User: The target is the copper chaperone PCu(A)C from Methylobacteriaceae.

Target sequence: MTTNLFRAFAATGALALVAGPALSHDEGATAGRIHIEGIAATPARSGETSRVTFTIENDGPDRAVLVGLLLPTGEPSQVRGFLGGGHSAAMAGVRIGAGDVYGLGDRTAWIDIGPLRNELPNGATVPAVIRFDSFNVPITLHVGGMPAAGASAARASR

Starting minibinder: MEELEEKVYKMVFEIFNKHDYVGHVGKVEIKDGKAIVEIEMDGEKIRSKRRKLPDRRFTSYGDDPRKNLEEFKRELERKIVEQLERR

All structures and binding effects here are computed, not measured.

What happens with F13K in the binder's first helix and H24R in its first strand?

Reply: Predicted binding is reduced, so the starting design remains the baseline. Binder Phe13 lies against target Gly81, Leu83 and Met91, and binder His24 against target Phe82. The variant has no reliable placement. A charge probably suits this nonpolar patch poorly, though either substitution could be responsible.

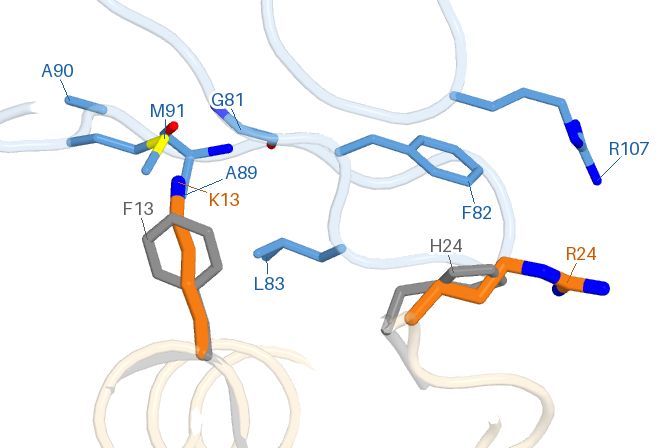
F13K and H24R overlaid on the baseline pose near target Phe82, Leu83 and Met91, with old side chains gray, new ones orange and target residues blue. Each close-up shows one of several predicted models, with close polar atoms joined by dashes; the text follows the consensus of the predictions, so the two can differ.

User: What about F13N with S48E, in the third strand?

Reply: The pair is computed to be unfavorable. It removes the binder's Phe13 ring and its Ser48 hydroxyl, which hydrogen-bonds to target Asp100. The new arrangement is uncertain, but asparagine may be too polar for the patch, and glutamate could repel that aspartate.

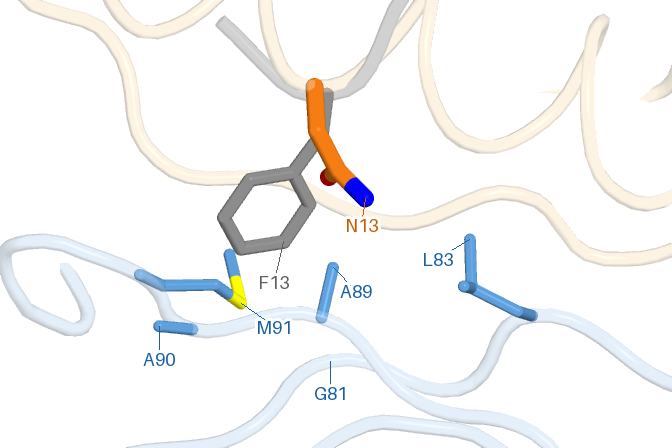
F13N beside target Gly81, Leu83 and Met91.

User: And I46P in that strand, with K49G in the following loop?

Reply: This design is predicted to bind more weakly. Binder Ile46 rests on target Tyr102 and Thr108, while binder Lys49 forms salt bridges with target Glu57 and Asp59 and a backbone hydrogen bond with Gly99. No dependable pose emerges. Proline may distort the strand, and glycine cannot supply the charge.

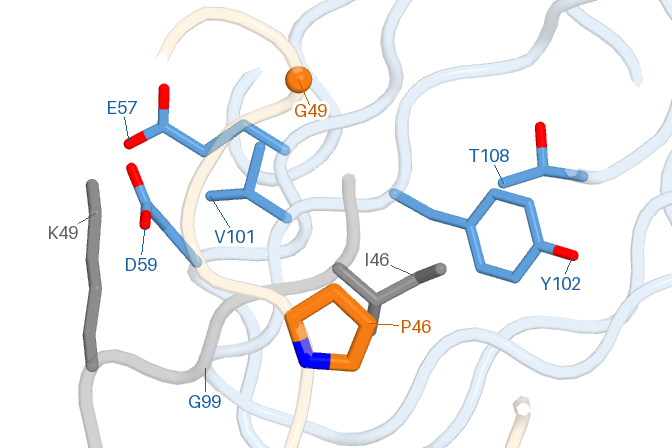
I46P and K49G overlaid on the baseline pose near target Glu57, Asp59 and Tyr102.

User: How does V25W, in the first strand, fare with I46Y?

Reply: Predicted binding is greatly improved, and this becomes the baseline. Binder Val25 only grazes target Leu83 and Gly84, whereas tryptophan packs against both and Phe82. Binder Tyr46 keeps the contact with target Tyr102, trades Thr108 for Asp100, and hydrogen-bonds to Asp100 and the Gly97 backbone. Its ring and hydroxyl plausibly suit this partly aromatic, partly polar site, but neither substitution is isolated. Elsewhere, binder Lys10 and Asn17 gain contacts, while Lys49 and Arg50 lose some.

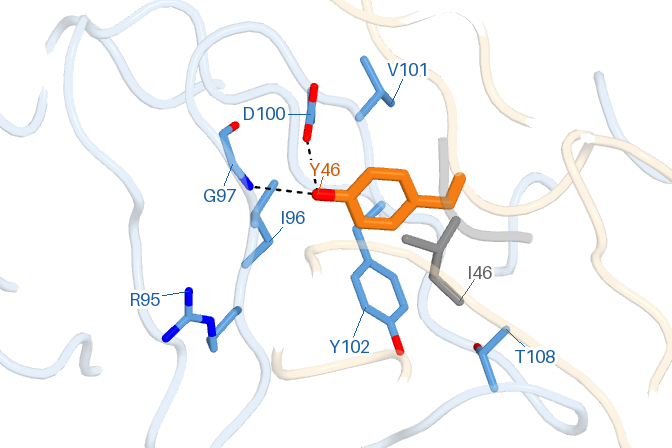
I46Y among target Gly97, Asp100 and Tyr102.

User: What do H24M and S48H do on that background?

Reply: They are computed to be strongly unfavorable. In this baseline, binder His24 touches target Arg107, and binder Ser48 still bonds to target Asp100. The variant cannot be placed with confidence. Histidine may crowd the serine's site, though the methionine could also matter.

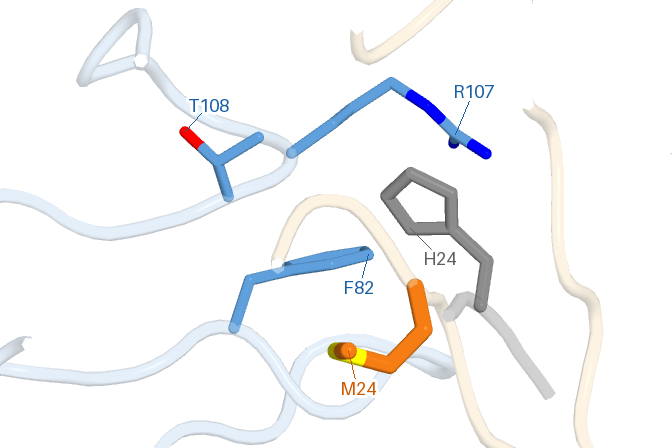
H24M near target Phe82, Arg107 and Thr108.

User: What about M11I alone, in the first helix?

Reply: Predicted binding is sharply reduced. Binder Met11 has no consistent target contact, and the variant's pose is unresolved, so contacts do not explain this. Beta-branched isoleucine might disturb the binder's own helix or core.

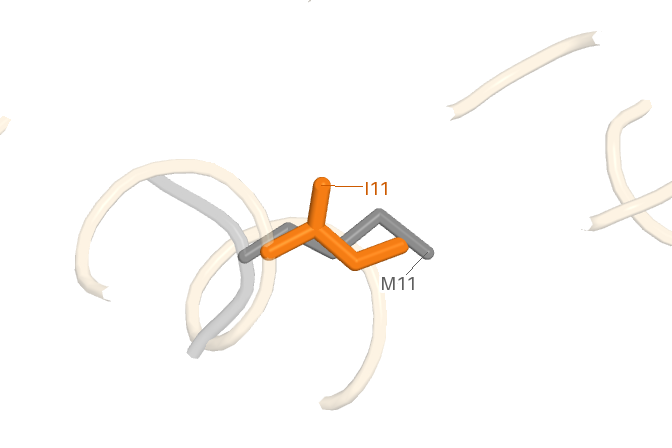
M11I overlaid on the baseline pose, with no target residue close enough to draw.

User: And the loop substitution V22I together with Y46E?

Reply: The design is predicted to bind far more weakly, with no trustworthy pose. Binder Val22 and Tyr46 both lean on target Tyr102. Glutamate removes the ring and would bring negative charge toward target Asp100, a likely cost that cannot be separated from enlarging the valine.

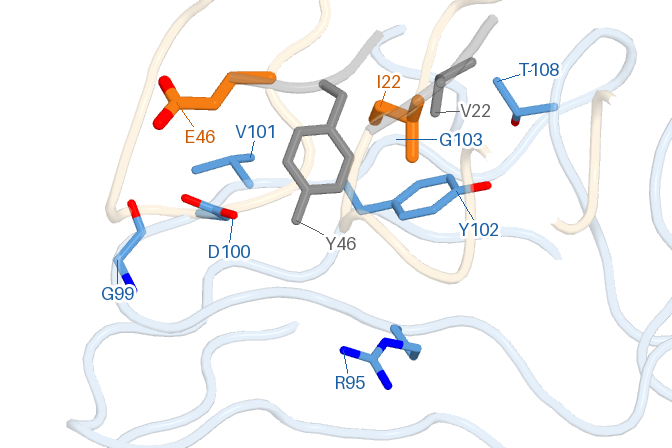
V22I and Y46E overlaid on the baseline pose near target Asp100 and Tyr102.

User: How about D20G in a loop and G62V in the fourth strand?

Reply: Predicted binding is greatly reduced. Binder Asp20 forms salt bridges with target Arg63 and Arg95 and touches Gly97; glycine keeps none of this. Binder Asn17 and Lys18 also lose hydrogen bonds. The missing charge is a plausible cause, although binder position 62, without steady target contact in either form, could affect the fold.

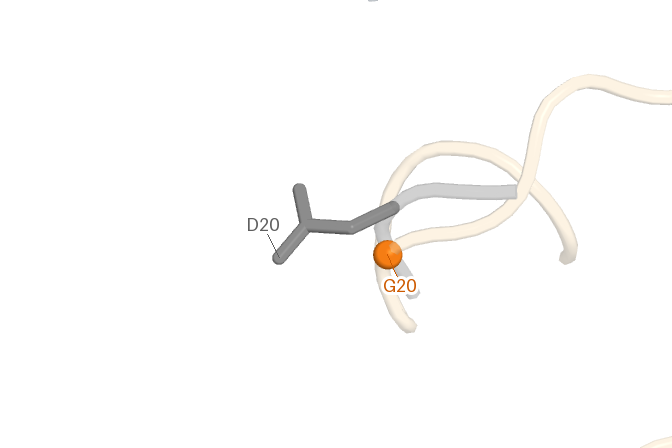
D20G with the old binder overlaid on the new pose and no target residue close enough to draw.

User: What does F13W do?

Reply: It is computed to be highly unfavorable. Binder Trp13 retains target Gly81 and Met91, reaches Thr108 and hydrogen-bonds to the Phe82 backbone. Binder Val22 and Ser48 gain contacts too. However, binder Lys10 loses target Met91, and binder Asn17 loses target Gly93 and Val94, suggesting that the larger ring displaces the helix.

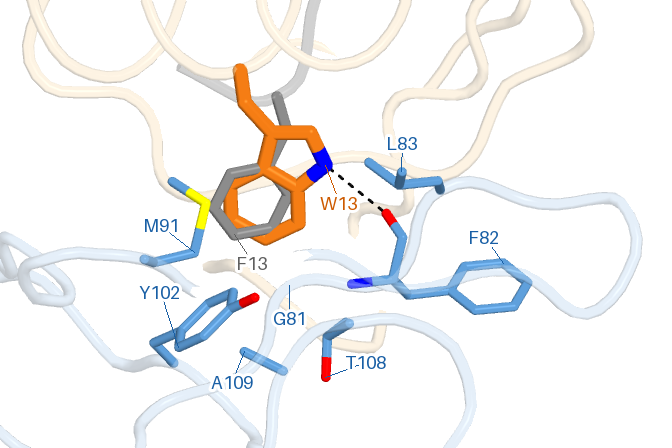
F13W among target Gly81, Phe82, Met91 and Thr108.

User: And V22T by itself?

Reply: This variant is predicted to bind much more weakly, and its placement is uncertain. Binder Val22 sits against target Tyr102. Threonine has a similar shape but swaps a methyl for a hydroxyl, so this contact probably needs to stay nonpolar.

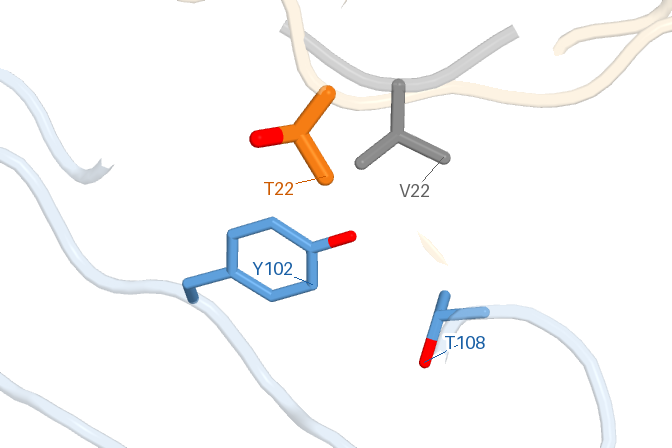
V22T overlaid on the baseline pose beside target Tyr102 and Thr108.

User: What about K45L, just before the third strand, with Y46V?

Reply: Predicted binding is markedly reduced. Binder Leu45 keeps the contact with target Thr108 and adds Arg107, but loses lysine's backbone hydrogen bond to Gly103. Binder Val46 still touches target Asp100 and Tyr102, without tyrosine's hydrogen bonds. Nonpolar packing apparently cannot replace those bonds, though each substitution's share is unknown.

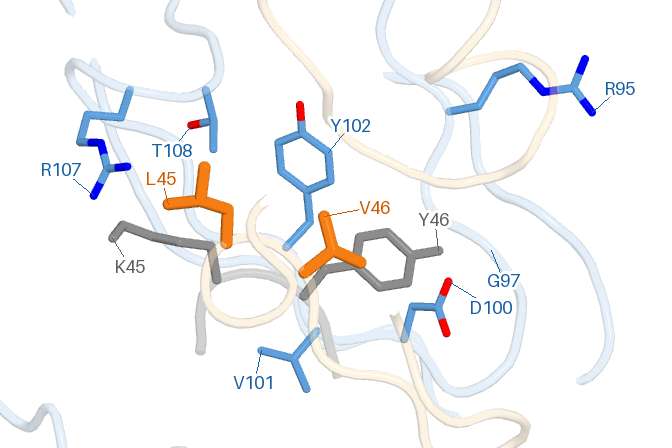
K45L and Y46V near target Asp100, Tyr102, Arg107 and Thr108.

User: How do Y9V, in the first helix, and W25M fare?

Reply: Together they are computed to be very unfavorable. Binder Tyr9 contacts target Leu83, and binder Trp25 covers target Phe82, Leu83 and Gly84. The new contacts cannot be assigned reliably. Valine's short reach and low helix preference may contribute, but the pair does not show which ring matters.

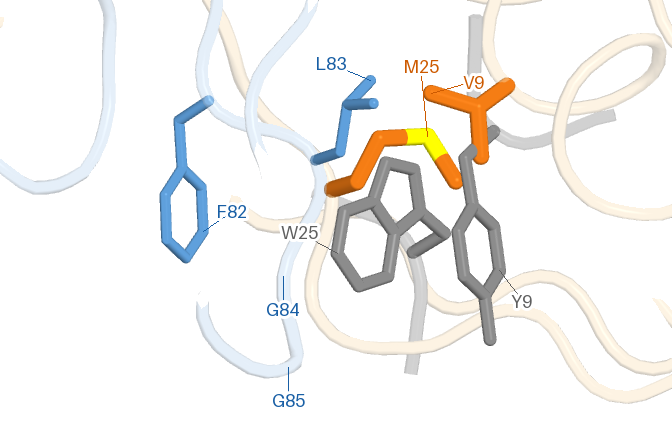
Y9V and W25M near target Phe82, Leu83 and Gly84.

User: What happens with D20E and K45A?

Reply: The design is predicted to bind more tightly and becomes the baseline. Binder Glu20 preserves the salt bridges to target Arg63 and Arg95, despite approaching the like-charged Asp100. Binder Ala45 loses target Thr108 but keeps the backbone bond to Gly103. Binder Asn17 and Lys18 lose backbone bonds to target Arg95, so the contacts offer no clear explanation; the longer acid may meet the arginines more comfortably.

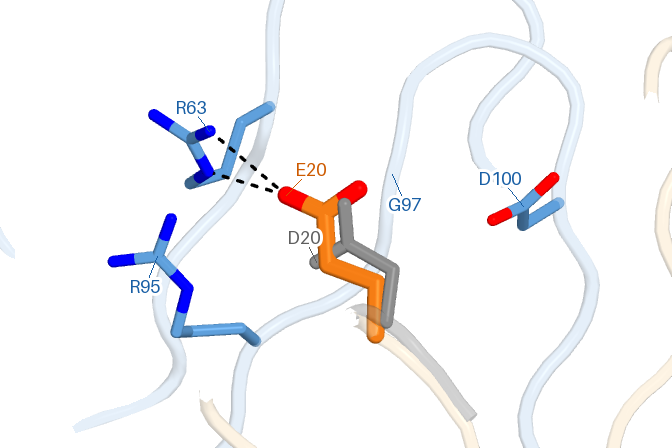
D20E among target Arg63, Arg95, Gly97 and Asp100.

User: And W25G?

Reply: Predicted binding is improved, and the substitution joins the baseline. Binder Trp25 packs against target Phe82 and Leu83 and hydrogen-bonds to the latter's backbone. Glycine instead bonds backbone to backbone with that leucine, while binder Tyr9 gains target Gly84, Gly85 and His87. Removing bulk may let the chains approach more closely. It also hints that I46Y drives the earlier gain.

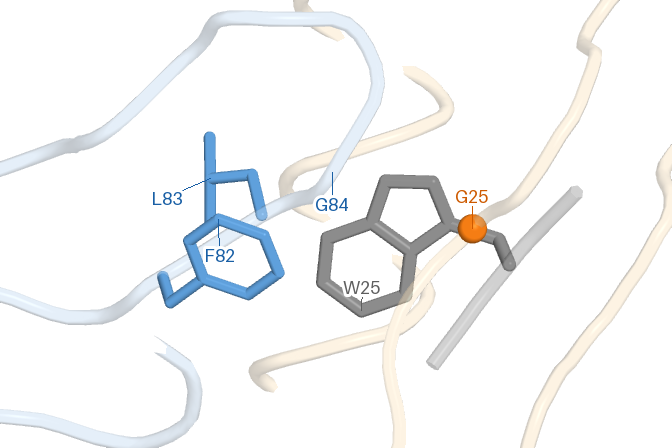
W25G beside target Phe82, Leu83 and Gly84.

User: What about Y9F and E14D, both in the first helix?

Reply: They are computed to be unfavorable, so the baseline stands. Binder Phe9 keeps target Leu83, Gly84 and His87 but loses Gly85, and binder position 14 only brushes target Met91 either way. Binder Glu5 gains a hydrogen bond to target His87, while binder Phe13 loses target Val94. The missing hydroxyl or aspartate's lower helix preference could be responsible.

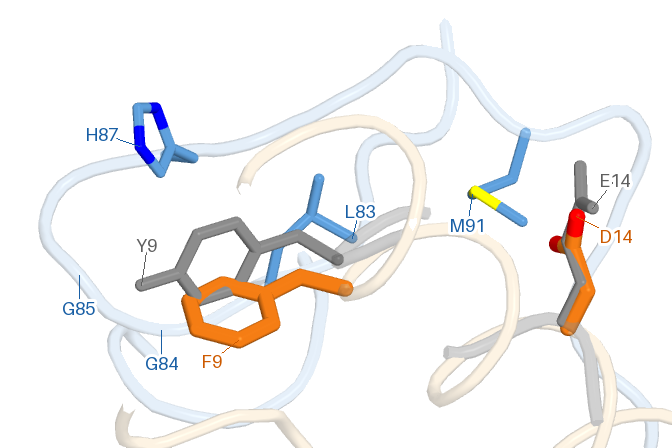
Y9F and E14D near target Leu83, Gly85, His87 and Met91.

User: Which design is best overall?

Reply: The one carrying D20E, V25G, K45A and I46Y has a confidently modelled interface and is predicted to bind far more tightly than the start.

Its sequence: MEELEEKVYKMVFEIFNKHEYVGHGGKVEIKDGKAIVEIEMDGEAYRSKRRKLPDRRFTSYGDDPRKNLEEFKRELERKIVEQLERR

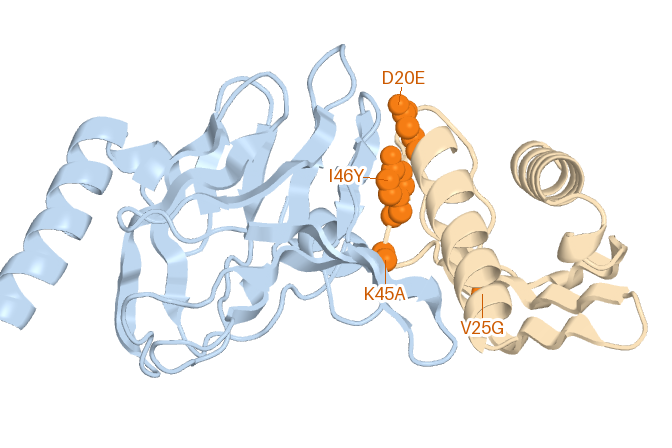
The whole complex, with the target pale blue, the binder pale orange and side chains that differ from the start as orange spheres.

User: What does this target want from a binder?

Reply: The predictions favor backbone pairing, with binder positions 45, 47 and 49 bonding to target Gly103, Val101 and Gly99, and binder Gly25 to target Leu83. Small residues suffice at binder positions 25 and 45.

For packing, they favor binder Tyr9 and Phe13 on the surface around target Leu83 and Met91, with nonpolar binder Val22 against target Tyr102. Binder Tyr46 offers both a ring for that tyrosine and hydrogen bonding to target Gly97 and Asp100. Complementary charges complete the modelled interface: an acid at binder position 20 faces target Arg63 and Arg95, while binder Lys49 and Arg51 face target Asp59 and Asp100.

The clearest substitutions to avoid are M11I, F13W and V22T, each computed to be strongly unfavorable alone. Paired substitutions argue more tentatively against polar residues at binder position 13, losing the acid at 20, or replacing Tyr9, Tyr46 or Ser48.